Client: The target is a Tyr recombinase domain-containing protein from Cyanophyceae.

Its sequence is: MRTIGQASVLSESDWKKLESVANQKHRLLWAILRFTAARITETLELRIKDVYKDVSRKIPLDEIVFRQETRKGKDKNHTVPICSELRLRLKDYSPLSNPDDYLFPGIEGRLSYEAALVYLKKSAERVGLDDKKIVTHCGRRSCITELARHGTDLRTIQAVSGHASIANLQRYIEIDPERTKNALETIFA

The starting minibinder is: MPKFKDELERLAYLAVQRGDTDAAVRLYAARFRKASGREPNDDDWYDIRELAARRVRKAKEAQQ

Predicted structure:
């Protein structure tokens, strides 16, 4: 596909390819971005206690907590339910043992943005996705796009993505004539 | 001259600037231990080595 605006929206097949070459740390990082529509900066600031109820038994919380202090310009925590696909990846991960530690450790305390981006780009090269514009928002864009394609109402998408305004979601939404027809047929058929 | 939070950060920067990848790796690992309180596991080592190699390469390119 050659659509420039869609070059950063990876398919399910693309994500499976990326996961096939990823280690536990980056596989989980991508899963969080992809299954919660989180921003990379909020995700890299996650602590183990924001995600796991009991880290020693690898029991996840019901929802991931993106704390307000990591959400620049925000006055509220943002929470996203942990879906089954993300729960599976949380059970595969081997985090540090202290709940106050970063979920993704690195030389600055947490994994750096540079390290996360480089790993993603190198993984994309290994699986033949280097002709796409790979950016750290690919997971977030994929999540929002899939929610929209499945007919999720905009307020629900906003609740997942944490956008301040529904207007900011317009660039993720495609008009699909078949969806319009199907909606009318469902109600008035 | 960049600001540094501590001596390890300064030494790592200097190792990178002089092209000493092995020293940069050792110093990044030391920074990891200080920050996390544990040894890097295999996933952490990959990130540390890759970051050190990348920063040394970029420093060399900037000096050319």
């Amino acid at each position: 596909m050659r659509t420039i605006g869609q070059a950063s929206v990876l398919s399910e097949s693309d994500w499976k390819k990326l996961e096939s070459v990823a280690n536990q740390k980056h596989r989980l990082l991508w899963a969080i971005l992809r299954f919660t529509a989180a921003r990379i900066t909020e995700t890299l600031e996650l602590r183990i206690k924001d995600v796991y109820k009991d880290v020693s038994r690898k029991i996840p919380l019901d929802e991931i907590v993106f704390r307000q202090e990591t959400r620049k310009g925000k006055d509220k925590n943002h929470t996203v339910p942990i879906c089954s696909e993300l729960r599976l990846r949380l059970k595969d991960y081997s985090p540090l043992s202290n709940p106050d530690d970063y979920l993704f450790p690195g030389i600055e305390g947490r994994l750096s943005y540079e390290a996360a981006l480089v790993y993603l780009k190198k993984s994309a090269e290994r699986v033949g996705l280097d002709d796409k514009k790979i950016v750290t928002h690919c997971g977030r864009r994929s999540c929002i796009t899939e929610l929209a394609r499945h007919g999720t109402d905009l307020r629900t998408i906003q609740a997942v993505s944490g956008h301040a305004s529904i207007a900011n979601l317009q660039r993720y939404i495609e008009i699909d004539p078949e969806r319009t027809k199907n909606a009318l047929e469902t109600i008035f058929a | 001259m960049p600001k540094f939070k501590d001596e390890l950060e300064r030494l790592a920067y200097l190792a990178v600037q002089r092209g000493d990848t092995d020293a940069a790796v050792r110093l990044y690992a030391a920074r990891f231990r200080k920050a996390s309180g544990r040894e890097p596991n295999d996933d952490d080592w990959y990130d540390i080595r890759e970051l050190a190699a990348r920063r040394v390469r970029k420093a060399k390119e900037a000096q050319q």

Consultant: Every structure here is computed, and each replacement's effect is inferred from those predictions rather than measured.

Client: The first round is F32M+D44P. What happens?

Consultant: Predicted affinity decreases sharply, and the binder has no reliable placement. Originally, its Phe32 rests against the target's loop at Pro105 and Gly106, and its Asp44 forms a salt bridge with target Lys25. Methionine gives up the flat ring, while proline removes the charge and may disturb helix 3. Either could be responsible. The start remains the working design, which changes only when a variant scores above it.

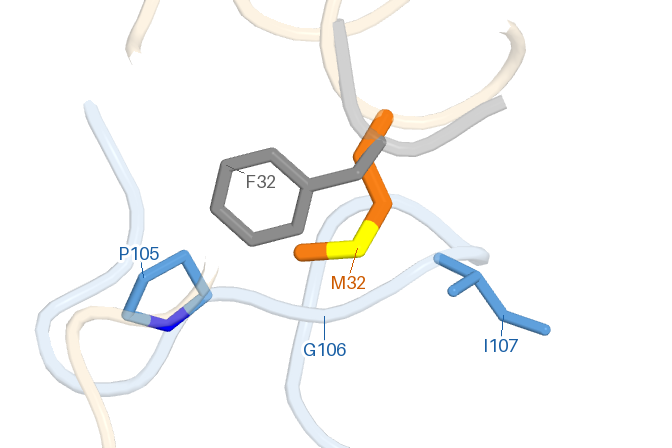
F32M is overlaid on the earlier pose, with the old side chain gray, the new one orange, and target Pro105, Gly106 and Ile107 blue. Throughout, dashed lines are the polar contacts of just the one model drawn; the text follows the consensus of the predictions, so the two can differ.

Client: What about L51M?

Consultant: The modelled interaction gets weaker. Leu51, on the binder's helix 3, touches target Ile107 and Glu114. Methionine keeps Glu114 but trades Ile107 for Ala115, which suggests that compact, branched leucine fits this spot better.

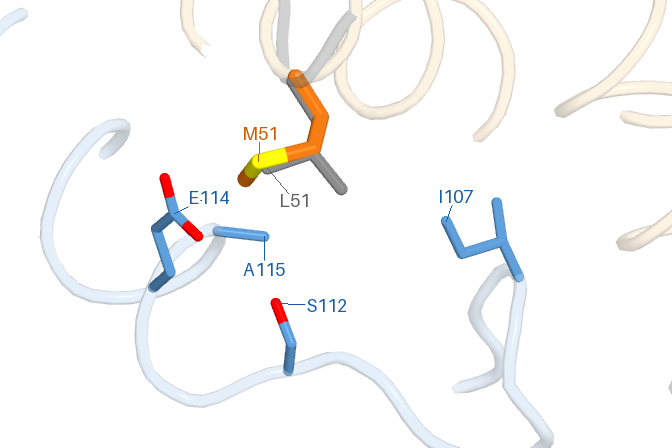
L51M is shown with target Ile107, Ser112, Glu114 and Ala115.

Client: How does D47N fare?

Consultant: It scores far below the working design. Binder Asp47, on helix 3, makes a salt bridge with target Lys25, hydrogen-bonds to His26, and lies against His26 and Leu111. Asparagine hydrogen-bonds to Lys25 and His26 and still touches Leu111, but cannot form the salt bridge. With shape so little changed, the missing charge is the likely cause.

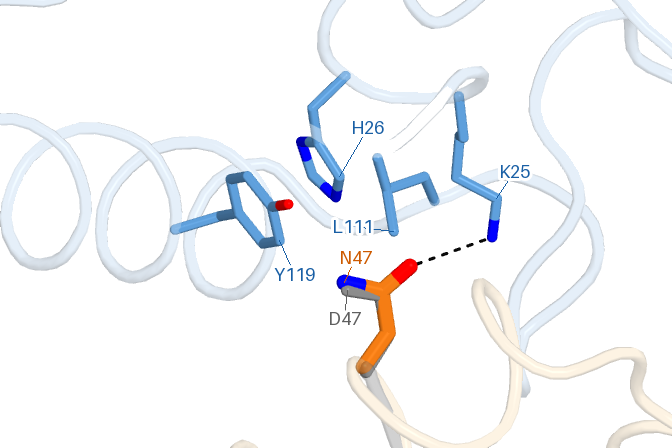
D47N appears among target Lys25, His26, Leu111 and Tyr119.

Client: And Y46F?

Consultant: This is expected to be a weaker binder. Either ring on the binder's helix 3 leans on target Tyr119, so the contacts don't explain the loss. Only the hydroxyl is removed, hinting that a polar tip is useful here.

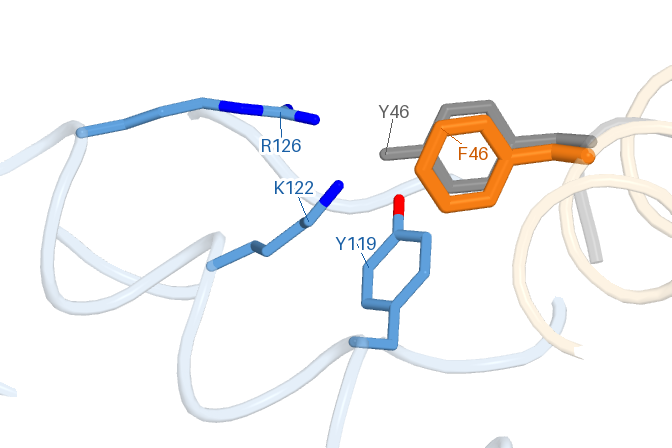
Y46F is drawn beside target Tyr119, Lys122 and Arg126.

Client: What does Y46E do?

Consultant: Predicted affinity increases. Glutamate preserves the contact with target Tyr119 and adds hydrogen bonds to that tyrosine and to target Asn23. This site seems to reward hydrogen bonding more than an aromatic ring. Y46E joins the working design.

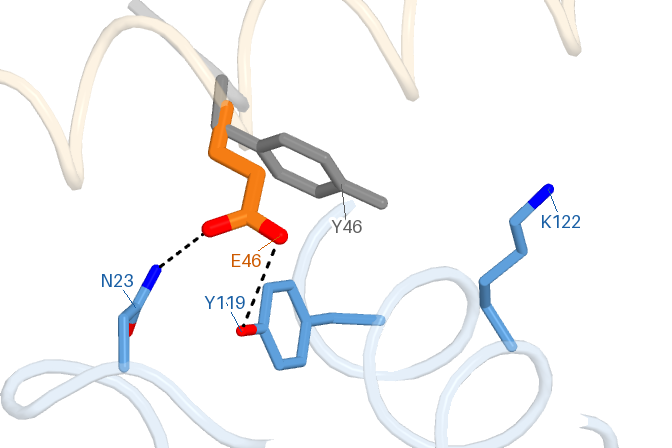
Y46E is shown with target Asn23, Tyr119 and Lys122.

Client: How does L51K compare with that design?

Consultant: The modelled interaction gets much weaker. Binder Leu51 lies against target Glu114, so lysine might look like a salt-bridge partner, but the variant yields no dependable binding geometry. A plausible reading is that this position needs a nonpolar side chain despite its acidic neighbour.

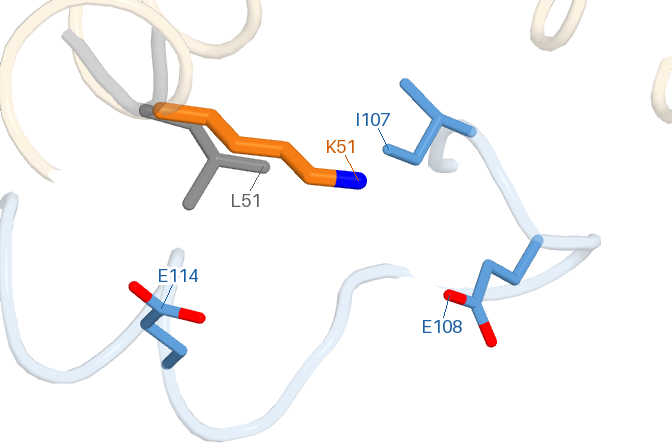
L51K is overlaid on the earlier pose near target Ile107, Glu108 and Glu114.

Client: What comes of A35R?

Consultant: Predicted affinity decreases steeply. Ala35, on the binder's helix 2, only grazes the target loop from Gly106 to Gly109. Arginine reaches target Glu108, but binder Arg31 loses its salt bridge there and its packing against target Ile107. Arg31 instead hydrogen-bonds to that isoleucine's backbone, and binder Ile48 gains contact with the same residue. The long side chain probably crowds a close fit.

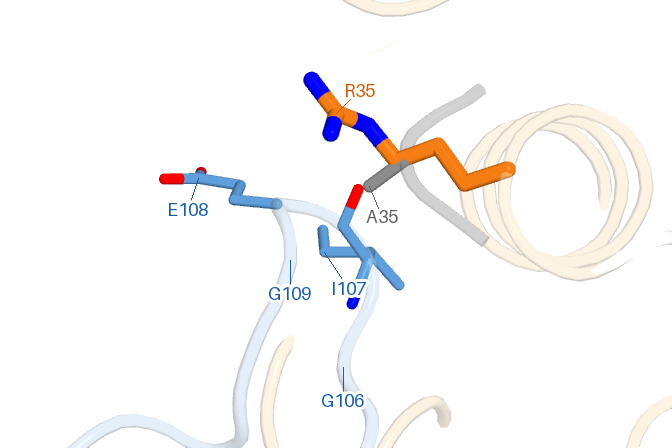
A35R faces target Gly106, Ile107, Glu108 and Gly109.

Client: The next round is D44A+E50R. What is the result?

Consultant: It scores far below the working design, with no trustworthy pose. On the binder's helix 3, alanine removes the charge that pairs Asp44 with target Lys25. Arginine puts a positive charge where binder Glu50 touches target Val118 and Lys122, and may repel that lysine. The two effects cannot be separated.

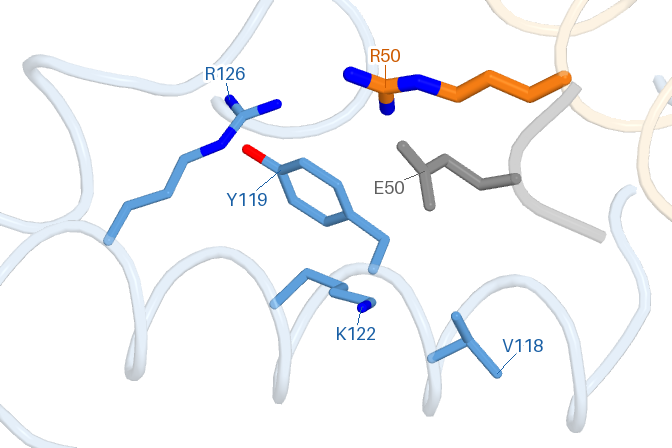
E50R is drawn with target Val118, Tyr119, Lys122 and Arg126.

Client: What about R54Y?

Consultant: Predicted affinity is essentially unchanged. Binder Arg54, on helix 3, forms a salt bridge with target Glu114 and touches Val118, while tyrosine rests against both. Elsewhere, binder Leu51 gains contact with target Ala115, binder Arg31 loses its salt bridge to target Glu108, and binder Asp43 loses its hydrogen bond to the target's Lys25 backbone. Gains may offset losses, or these bonds may matter little. Arg54 stays.

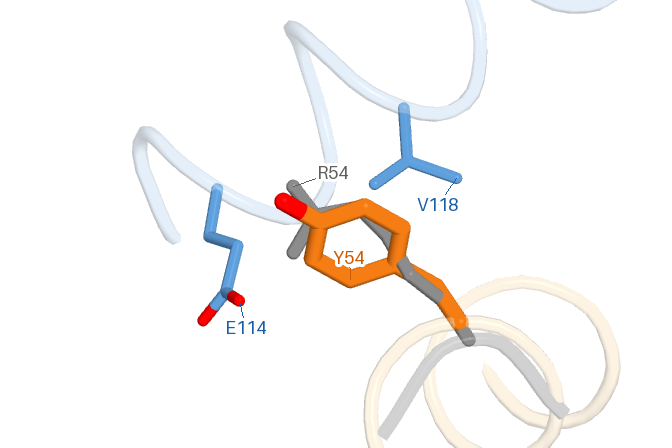
R54Y appears beside target Glu114 and Val118.

Client: And Y28F+L51F?

Consultant: That variant is expected to be a much weaker binder. Binder position 28, on helix 2, loses its hydroxyl but still touches target Ile107, while position 51 switches from target Glu114 to Ile107. A poor fit for Phe51 would agree with the other Leu51 replacements, but the lost hydroxyl may also contribute.

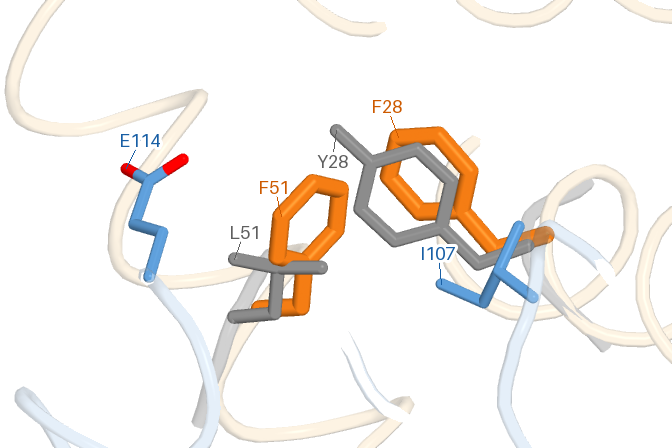
Y28F+L51F is shown with target Ile107 and Glu114.

Client: How does Y28W do?

Consultant: The modelled interaction gets weaker. Tryptophan meets target Ile107 as tyrosine does, but binder Leu51 loses contact with target Glu114. The larger ring may unsettle the neighbouring packing.

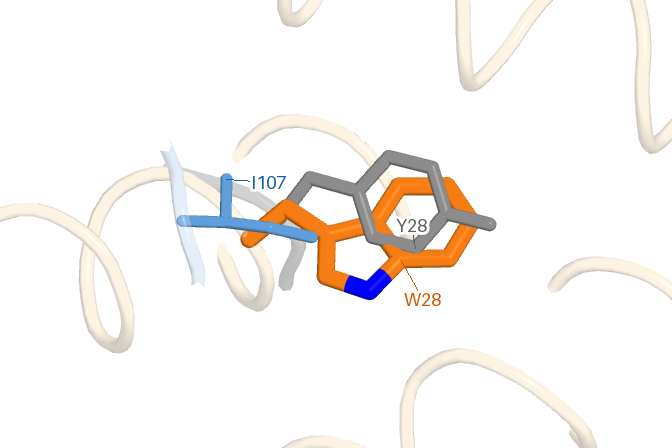
Y28W is drawn next to target Ile107.

Client: What happens with A35S+D44N?

Consultant: Predicted affinity decreases greatly, and the binder's placement becomes uncertain. Serine adds a polar group where binder Ala35 skims the target's Gly106 to Gly109 loop, and asparagine cannot keep the salt bridge from binder Asp44 to target Lys25. Both are modest changes in size, so polarity or charge may be at fault, though neither replacement is isolated.

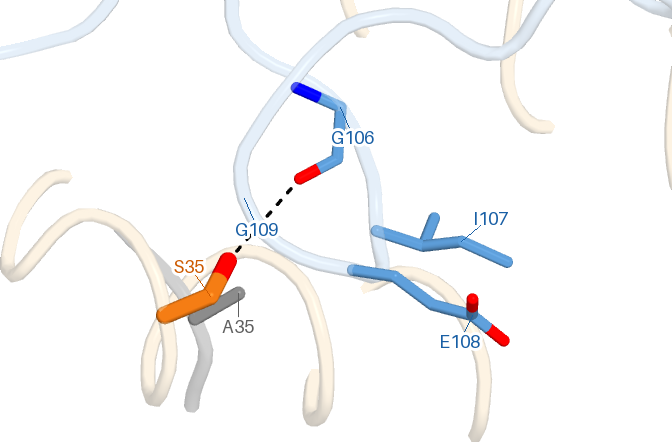
A35S appears with target Gly106, Ile107, Glu108 and Gly109.

Client: And with A35L+R55E?

Consultant: The pair scores far below the working design, and the binder shifts on the target. Leucine presses against target Glu108, which alanine hardly reaches. On helix 3, the salt bridge from binder Arg55 to target Glu114 gives way to a glancing contact between like charges. Binder Arg31 also loses its contacts with target Ile107 and Glu108, and binder Asp43 its bond to the target's Lys25 backbone. Crowding and charge reversal are both plausible causes.

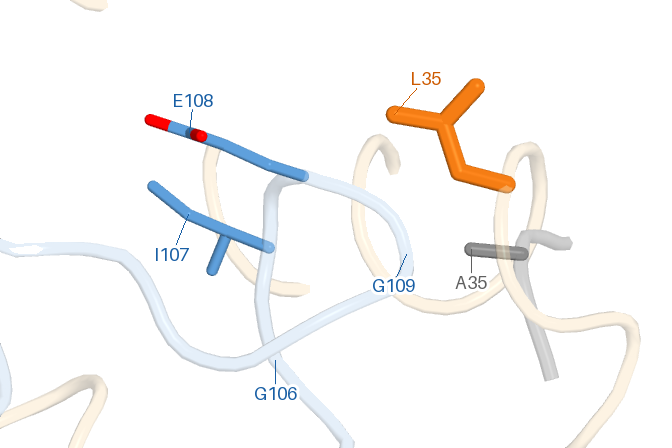
A35L is shown beside target Gly106, Ile107, Glu108 and Gly109.

Client: What does D47H do?

Consultant: The modelled interaction gets far weaker, leaving no credible arrangement of the complex. Histidine is bulkier than aspartate and lacks its negative charge, so it probably cannot reproduce the contacts with target Lys25, His26 and Leu111. Like D47N, this points to a need for the carboxylate.

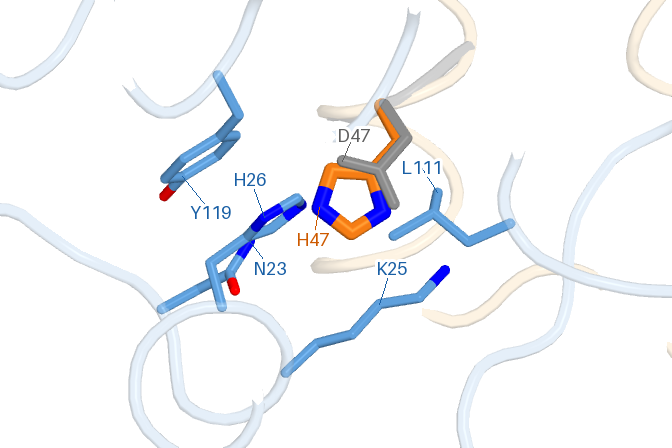
D47H is overlaid on the earlier pose among target Asn23, Lys25, His26, Leu111 and Tyr119.

Client: How about E50Q?

Consultant: This is expected to be a stronger binder. In the working design, Glu50 touches target Val118 and Lys122, without the salt bridge to that lysine seen at the start. Glutamine lies against target Tyr119 and Lys122. A neutral amide may be easier to bury than an unpaired charge, especially one helical turn from binder Glu46. E50Q is carried forward.

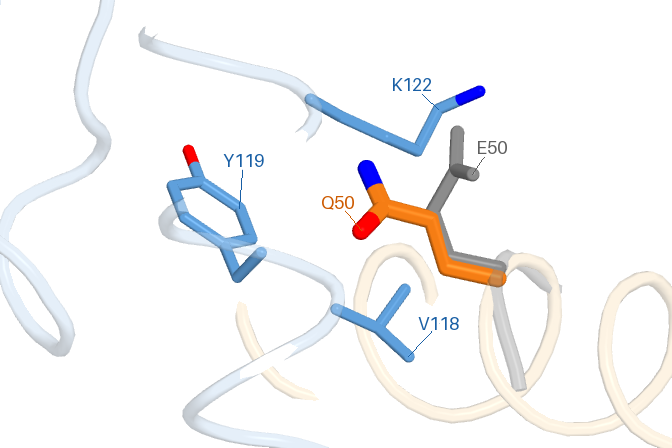
E50Q is drawn with target Val118, Tyr119 and Lys122.

Client: What is the outcome for Q50L+R54Y?

Consultant: It scores about level with the working design, which stays as it is. Binder Leu50 keeps contact with target Tyr119 but loses Lys122. Binder Tyr54 touches target Glu114 and Val118 without arginine's salt bridge, again suggesting that this bridge is dispensable.

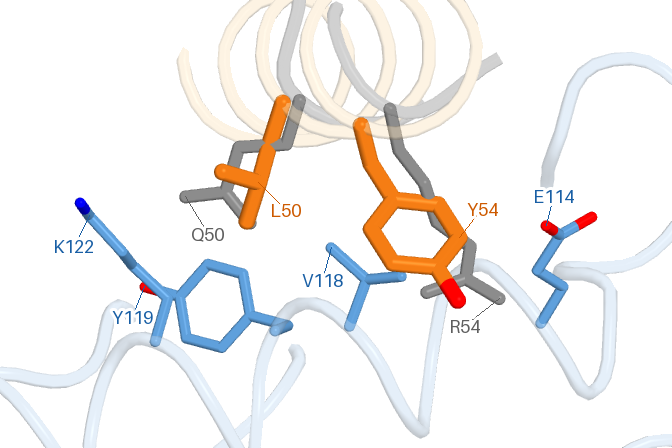
Q50L+R54Y appears with target Glu114, Val118, Tyr119 and Lys122.

Client: And R31W?

Consultant: Predicted affinity decreases. Binder Arg31, on helix 2, lies against target Ile107 and forms a salt bridge with Glu108, whereas tryptophan simply touches both. That bridge also disappears with R54Y at no overall cost, so the rigid ring's fit may matter as much as the lost charge.

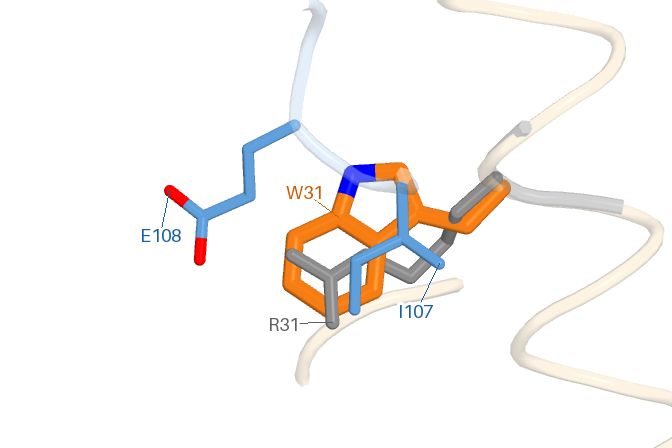
R31W is shown beside target Ile107 and Glu108.

Client: How does S36N+R54A fare?

Consultant: The modelled interaction gets stronger. On the binder's helix 2, Ser36 touches target Leu96, whereas asparagine hydrogen-bonds to the backbone of target Gly106. Binder Ala54 keeps contact with target Val118 and gives up Glu114. Binder Leu51 also gains target Ala115, while binder Arg38 leaves target Leu96. The new hydrogen bond may anchor the loop, or alanine may let the helices settle together, but neither replacement can take the credit alone. Both are kept.

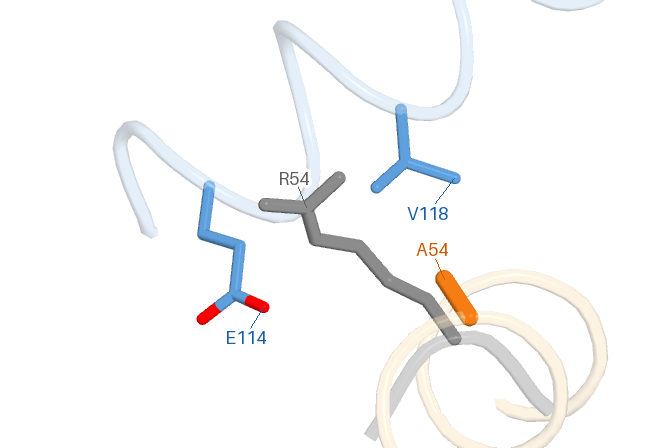
R54A is drawn with target Glu114 and Val118.

Client: Which design ranks highest overall?

Consultant: The one carrying S36N+Y46E+E50Q+R54A. It scores far above the start, and its interface is confidently predicted.

Its sequence is: MPKFKDELERLAYLAVQRGDTDAAVRLYAARFRKANGREPNDDDWEDIRQLAAARVRKAKEAQQ

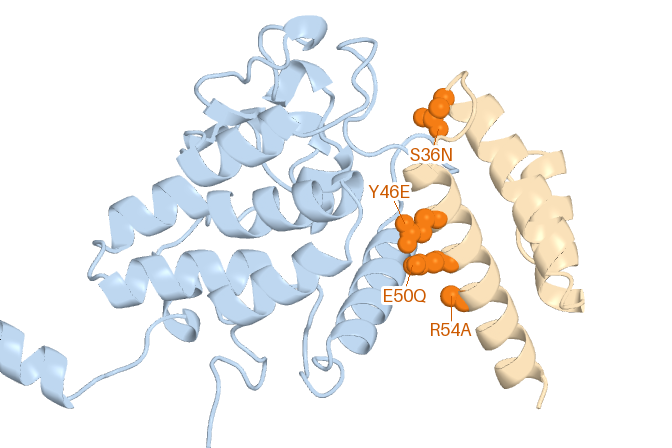
The whole final complex shows the target in pale blue and the binder in pale orange, with side chains that differ from the start as orange spheres.

Client: So what does this target want from a binder?

Consultant: The predictions favor acidic residues early in helix 3. The clearest case is binder Asp47, facing target Lys25 and His26. Binder Asp44 pairs with the same lysine and Asp43 bonds to its backbone, though neither is tested alone. Position 46 does best with a hydrogen-bonding glutamate near target Asn23 and Tyr119.

Further along, they favor neutral side chains: glutamine at 50 against target Tyr119 and Lys122, and leucine at 51 against target Ile107, Glu114 and Ala115. Position 54 can do without its charge, and in the final design binder Arg55 and Lys58 supply the salt bridges to target Glu114.

On helix 2, binder Tyr28, Arg31 and Phe32 cover the target loop around Ile107, with a small alanine at 35 and Asn36 bonding to the loop's backbone. The predictions argue against bulk at 35, tryptophan at 28 or 31, longer or charged substitutes for Leu51, and removing the negative charge that faces target Lys25.